# Reshaping an antibody interface on SEL1L family member 3

A helical arginine on SEL1L family member 3 meets all the polar chemistry of a salt bridge, a side-chain hydrogen bond and a backbone hydrogen bond in the starting antibody Fv. Every structure and binding change here is a computational prediction, not an observation.

Target: CFSLNPCDSSFFSIFVIYFRHEALLHYVLAAEAGIEVSQTNLAHICEEKPELARRYLATNCVWRYYNFSISQINAPAFAYLKMGDFYYYGYQNHSKDLELSVRMYAKAALEGESQGFFNLALLMEEGNSIPPYILDHLEINRTLHSSNISILQELYQR

Starting Fv: VH: QVQLQESGPGLVKPSQTLSLTCTVSGGSSTNNLDDWSWIRQPPGKGLEWIGVIYFRRKTSYSPSLKSRVSISWDTSKNQFSLKLSSVTPADTAVYYCARTGDNSLSGDLGYWGQGTMVTVSS VL: QSALTQPPSVSGTPGQSVTISCAGANNDVGSYDYVSWYQQLPGTAPKLMIYKVSTRPSGIPDRFSGSKSGNTASLTISGLQAEDEADYYCASYQSGGRTVFGTGTKLTVL

Predicted complex (target, then binder):
Amino acid sequence: CFSLNPCDSSFFSIFVIYFRHEALLHYVLAAEAGIEVSQTNLAHICEEKPELARRYLATNCVWRYYNFSISQINAPAFAYLKMGDFYYYGYQNHSKDLELSVRMYAKAALEGESQGFFNLALLMEEGNSIPPYILDHLEINRTLHSSNISILQELYQR
Amino acid sequence: QVQLQESGPGLVKPSQTLSLTCTVSGGSSTNNLDDWSWIRQPPGKGLEWIGVIYFRRKTSYSPSLKSRVSISWDTSKNQFSLKLSSVTPADTAVYYCARTGDNSLSGDLGYWGQGTMVTVSS
Amino acid sequence: QSALTQPPSVSGTPGQSVTISCAGANNDVGSYDYVSWYQQLPGTAPKLMIYKVSTRPSGIPDRFSGSKSGNTASLTISGLQAEDEADYYCASYQSGGRTVFGTGTKLTVL
Repeated sequence: CFSLNPCDSSFFSIFVIYFRHEALLHYVLAAEAGIEVSQTNLAHICEEKPELARRYLATNCVWRYYNFSISQINAPAFAYLKMGDFYYYGYQNHSKDLELSVRMYAKAALEGESQGFFNLALLMEEGNSIPPYILDHLEINRTLHSSNISILQELYQR
Repeated sequence: QVQLQESGPGLVKPSQTLSLTCTVSGGSSTNNLDDWSWIRQPPGKGLEWIGVIYFRRKTSYSPSLKSRVSISWDTSKNQFSLKLSSVTPADTAVYYCARTGDNSLSGDLGYWGQGTMVTVSS
Repeated sequence: QSALTQPPSVSGTPGQSVTISCAGANNDVGSYDYVSWYQQLPGTAPKLMIYKVSTRPSGIPDRFSGSKSGNTASLTISGLQAEDEADYYCASYQSGGRTVFGTGTKLTVL
């Protein structure tokens, strides 16, 4: 048992705290060297263990490492969904940016992630337009869809 | 800080395949929505778009070159390549690789390589 | 695919304003929401000057401005300087992931 669970022995607590500190250092070194798996893992740790992140990492570590991850060619679709949400709602000192939110959800959709298509449809229902560049990347034929309603229907069906 | 550099032979004989590589480097990359394009410019003439590879493996090519062109990405080397088959002297040009600009949703080409001259001559 | 039409050349004197036009043959500029402009100095790669019709990338002087009316986009360079002498290309994003370049305009600063 560890930090979120009160069952504990002092030896295991000290060892696990030391091991987690050492693992965080290795994740940071690899993430800063551009290793995508380390970036995603570190972002998850920052998000799931905010007290550990606050103590040993930068105050914006969730944003920093998801943002690094989406810059990598092999970024997982989940990282795009997270950054899409961050741009949609705003995150810490980072303002909303609906254009970037659309771009992130589009990347998730390009990976075959149906949540990306669904989130784009929700943005359209809220009155946001999806740029033609994005629709073309998603292989939505703009000449066949002369209205937002038919584009919405295709996005939801995907 | 993204930087692009073309490489490949400067002289190619007619009927052979022109093969160029664009090496991508830089201190930090932007997001992975970027498109990676090849453009050429014959001497004294204008810019001609050849094609694009975007996210992983999807491609689109100029209709006039589509039967002879392929663009591919090598993830392990962070490079993308152009192959243009059955070349003629009309394919003589400076060849550029390019990437879409930061955070743009417009398809604009914000980053360009220096260009490499390819001459097709017997 | 057909090139966007630009005048072959334009000229001006230092301090003057010049405008370079970019027109599509079949409403190409008016049918697509995104037009960009590139400056190409002799012997160098093109440099993005304007995107999304009128937006300047960071580092581009505000004397470069873009606009669109109907099927014609325009690049206006005010306060013309000697270093503005270059070739200028417009480009339009077309459906199917294509980029179509204009025919190019040589700007001469007298």

Numbering is sequential along each chain. Binder residues carry HC (heavy chain) or LC (light chain); unprefixed residues, including that arginine, R103, are the target's. Each trial modifies the parent, the best design so far.

## Trial 1: HC D35Y and HC G107N

HC D35, in CDR-H1, hydrogen-bonds to Y133 and H137, while HC G107, in CDR-H3, grazes Y133. Note that the pair is expected to weaken the complex. No reliable pose emerges. Lost hydrogen bonds or crowding near Y133 could be responsible.

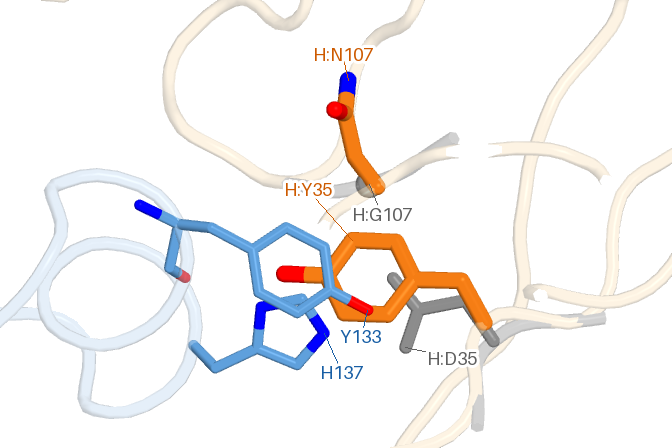
HC D35Y and HC G107N overlaid on the parent's pose near Y133 and H137, with old side chains gray, new ones orange and target residues blue. Throughout, dashed lines are the polar contacts of just the one model drawn; some don't hold up in repeat predictions, and the text doesn't count them.

## Trial 2: HC S29N and LC S31A

HC S29 rests against S71, while LC S31 has no lasting contact. Relative to the parent, the pair is predicted to favor complex formation, and both are kept.

The pose shifts: HC N29 brushes I70 through I73, LC A31 makes no stable contact, and HC N103 now packs against R103. The benefit may come from this repositioning, though neither substitution is isolated.

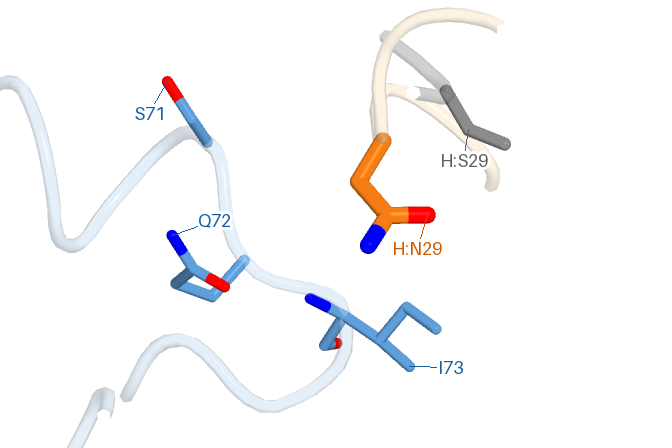
HC S29N near S71, Q72 and I73, with the old binder overlaid on the new pose.

## Trial 3: LC Y93F and LC S95T

In CDR-L3, LC Y93 packs against P132 and Y133 and hydrogen-bonds to D136; LC S95 skims D136 and R142. Honestly, this mutant looks like a large step backward in the prediction. No dependable pose is found. Phenylalanine lacks the hydroxyl that probably holds D136, although the threonine may also contribute.

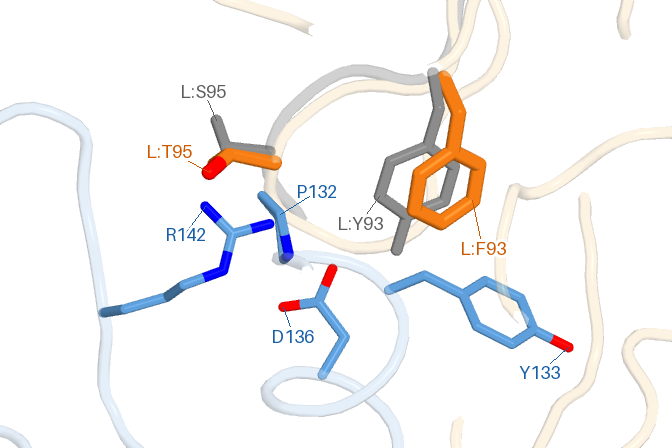
LC Y93F and LC S95T overlaid on the parent's pose near P132, Y133, D136 and R142.

## Trial 4: HC L105F and LC S95A

HC L105, in CDR-H3, lies against E99, R103 and I134, and LC S95 is peripheral. Predicted affinity is diminished versus the parent.

HC F105 adds P131 and LC A95 only grazes D136, but the pose shifts and HC L33 loses Y133 and I134. The larger ring may gain its contact at another loop's expense.

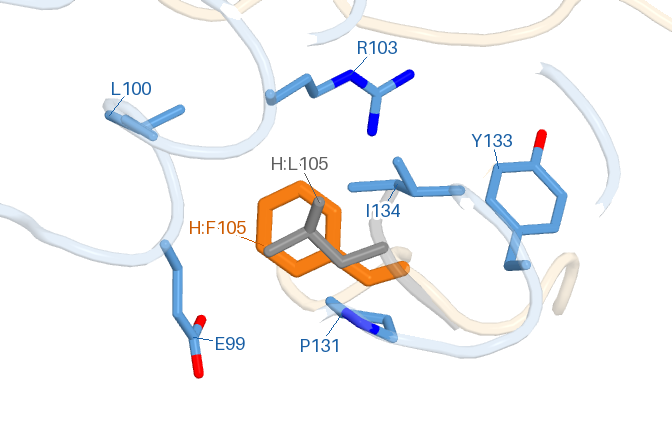
HC L105F among E99, L100, R103, P131, Y133 and I134.

## Trial 5: HC S104P

The backbone of HC S104 hydrogen-bonds to R103. The model says proline greatly weakens the interface, and it yields no credible pose. Changing this side chain probably disturbs the CDR-H3 shape that presents the backbone to R103.

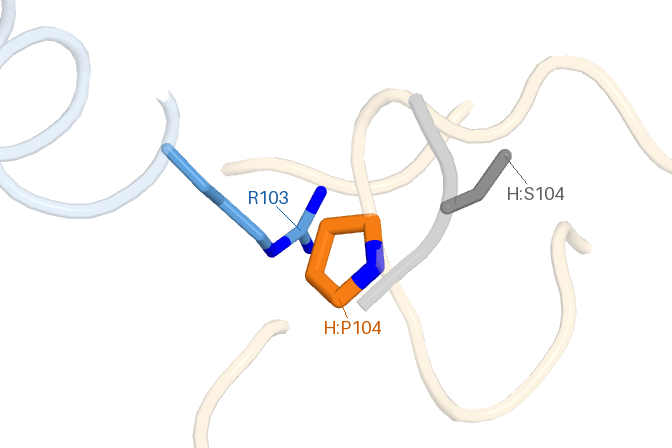
HC S104P overlaid on the parent's pose beside R103.

## Trial 6: HC D34Y

HC D34, initially salt-bridged to R103, now only brushes R103, Y133 and H137. With tyrosine, the design is predicted to be a much looser binder than the parent. Its pose is unresolved. Such light contacts hardly explain the loss, though added bulk or the missing negative charge might.

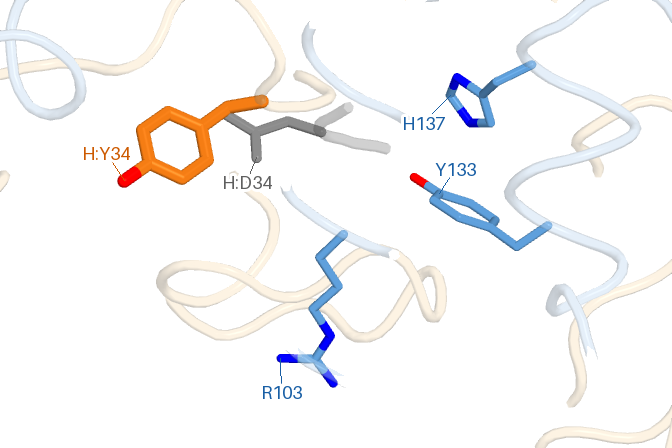
HC D34Y near R103, Y133 and H137.

## Trial 7: HC N32G and LC S95Y

HC N32 hydrogen-bonds to E111 and the K107 backbone and packs against L110, while LC S95 skims D136 and R142. The pair is expected to weaken the complex.

HC G32 merely grazes H137, and LC Y95 lies against D136 and N141. The new packing apparently cannot repay the asparagine's lost bonds.

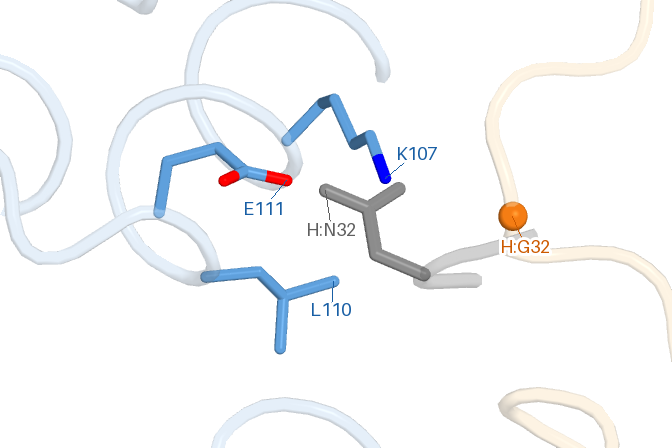
HC N32G near K107, L110 and E111.

## Trial 8: HC N29D and HC S104L

HC N29 lightly touches I70 through I73, and HC S104 bonds to R103 through its backbone. In the model, the pair seems to strongly disfavor complex formation. No trustworthy pose results. Replacing the serine may again upset the loop, but the new charge could also matter.

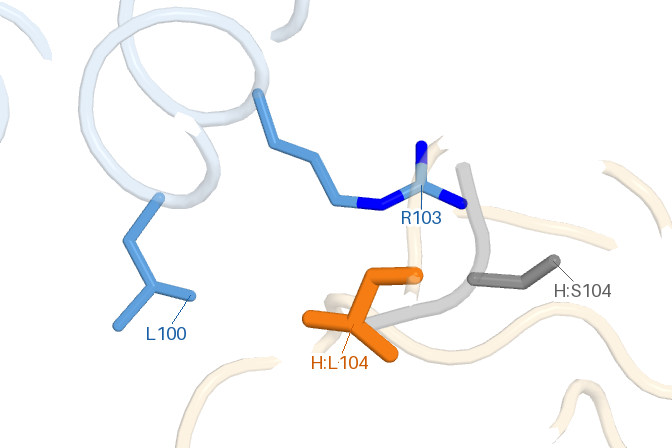
HC S104L near L100 and R103.

## Trial 9: HC Y54F and LC T99W

HC Y54, in CDR-H2, packs against H137, while LC T99 has no stable contact. This mutant looks like a predicted improvement and becomes the parent.

HC F54 keeps H137, and LC W99 makes no lasting contact either. Elsewhere, HC T30 gains a hydrogen bond to the S71 backbone, and HC N31 bonds to R103 and K107. The effect may be indirect, and the credit cannot be divided.

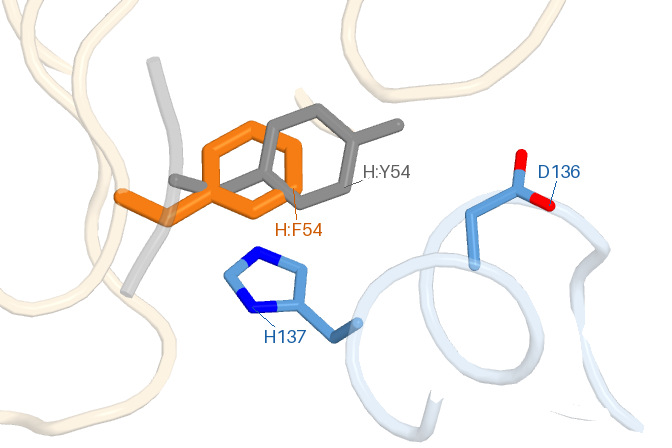
HC Y54F near D136 and H137.

## Trial 10: HC F54Q and HC R56K

HC F54 rests on H137 and HC R56 on I73. Computed affinity falls far below the parent's.

HC Q54 still reaches H137, but HC K56 loses I73 and HC N32 lets go of K107. The aromatic ring, the arginine or both may help seat the neighboring loop.

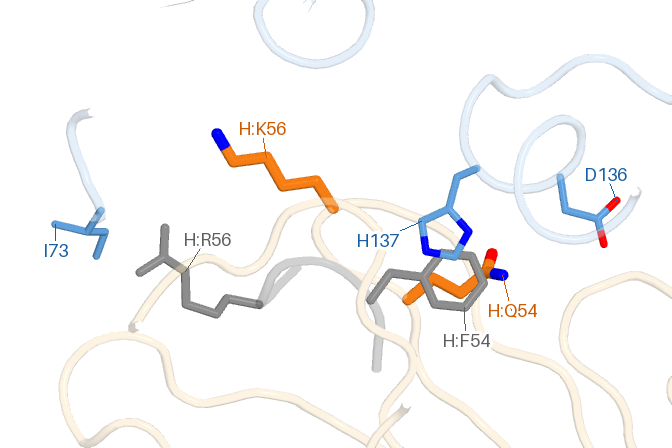
HC F54Q and HC R56K near I73, D136 and H137.

## Trial 11: HC F55M

HC F55, which began against K107, has no persistent contact in this parent. The model says methionine greatly strengthens the interface, so it is carried forward.

In a shifted pose, HC M55 packs against R103, A106, K107 and L110, and its backbone hydrogen-bonds to K107. HC N29 gains bonds to N67. A flexible, unbranched side chain probably fits this helix face better than a rigid ring, using the hydrocarbon stems of arginine and lysine as packing surface.

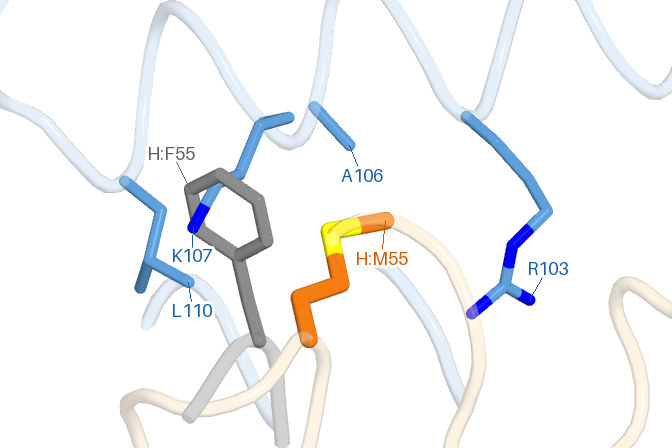
HC F55M near R103, A106, K107 and L110, with the old binder overlaid on the new pose.

## Trial 12: HC F54L and HC S104A

HC F54 now spans L110, Y133, I134 and H137, and HC S104 retains its bond to R103. The resulting design is predicted to bind far more loosely than the parent.

HC L54 keeps only H137, and HC A104 scarcely reaches R103. Reduced packing and the lost backbone bond could each contribute.

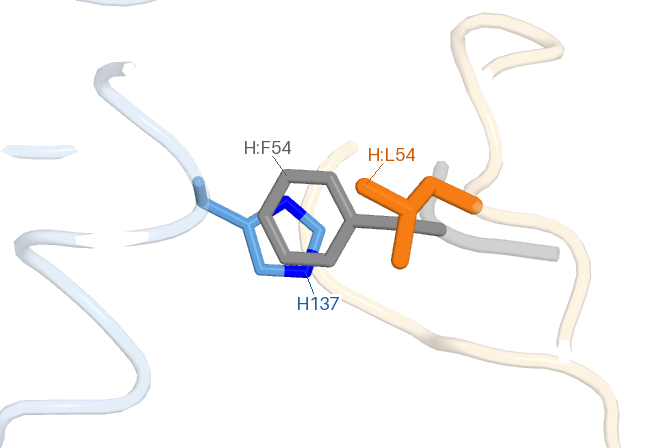
HC F54L near H137, with the old binder overlaid on the new pose.

## Trial 13: HC R56L and LC G97Y

HC R56 brushes I73, and LC G97 brushes D136 and H137. The pair is expected to weaken the complex sharply.

HC L56 has no stable contact. LC Y97 packs against Y133, but LC A31 and LC Y32 lose L144, and LC Y93 loses P132. The added ring may displace the light chain, though losing the arginine could also hurt.

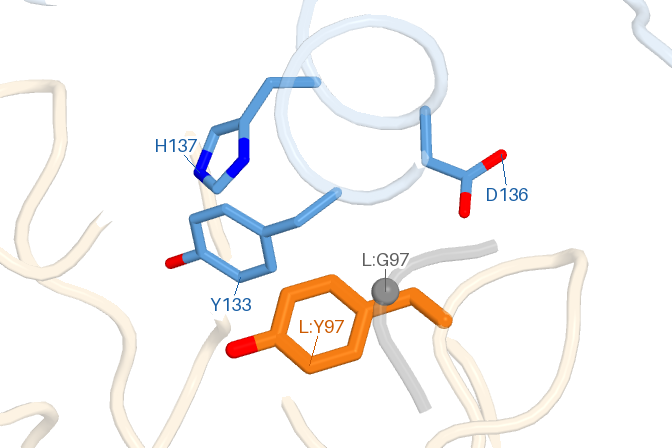
LC G97Y near Y133, D136 and H137.

## Trial 14: HC N31D

HC N31 no longer holds any steady contact. Relative to the parent, aspartate seems to leave predicted complex formation about the same, so the parent stays.

HC D31 makes no steady contact either. The R103 salt bridge passes from HC D35 to HC D34, plausibly an even trade.

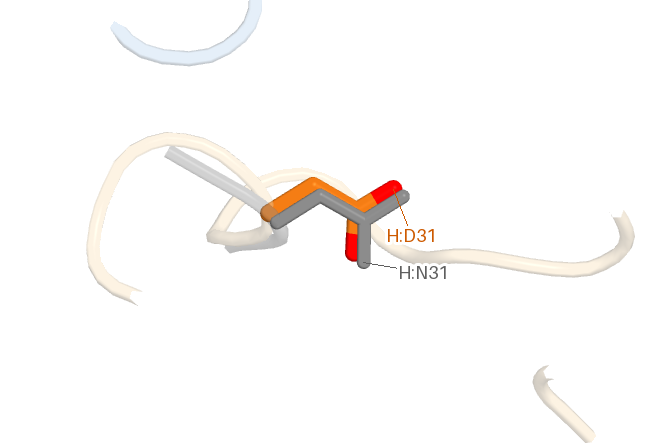
HC N31D, with no target residue close enough to be drawn.

## The final design

The best design comes from trial 11 and carries HC S29N, HC Y54F, HC F55M, LC S31A and LC T99W. It is predicted to bind far better than the start, with a confidently modelled interface.

Final Fv: VH: QVQLQESGPGLVKPSQTLSLTCTVSGGSNTNNLDDWSWIRQPPGKGLEWIGVIFMRRKTSYSPSLKSRVSISWDTSKNQFSLKLSSVTPADTAVYYCARTGDNSLSGDLGYWGQGTMVTVSS VL: QSALTQPPSVSGTPGQSVTISCAGANNDVGAYDYVSWYQQLPGTAPKLMIYKVSTRPSGIPDRFSGSKSGNTASLTISGLQAEDEADYYCASYQSGGRWVFGTGTKLTVL

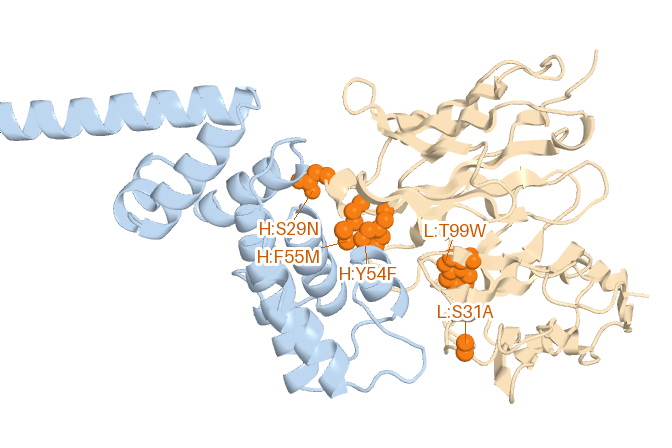
The final complex, target pale blue and binder pale orange, with side chains that differ from the start as orange spheres.

## What this target wants

The predictions favor surrounding R103 with an aspartate at HC 35, a serine at HC 104 offering its backbone, and a leucine at HC 105. The adjoining nonpolar surface suits flexible methionine at HC 55, the clearest single gain, and an aromatic ring at HC 54 across L110, Y133, I134 and H137.

At the edges, they favor hydrogen-bonding side chains: asparagine at HC 29 for N67, asparagine at HC 32 for Y80 and nearby backbone, and tyrosine at LC 93 for D136.

They argue against proline at HC 104 and tyrosine at HC 34. Less certainly, since these substitutions come in pairs, they disfavor other replacements at HC 104, losing HC R56 or the LC Y93 hydroxyl, and adding rings at HC 35, HC 105 or LC 97.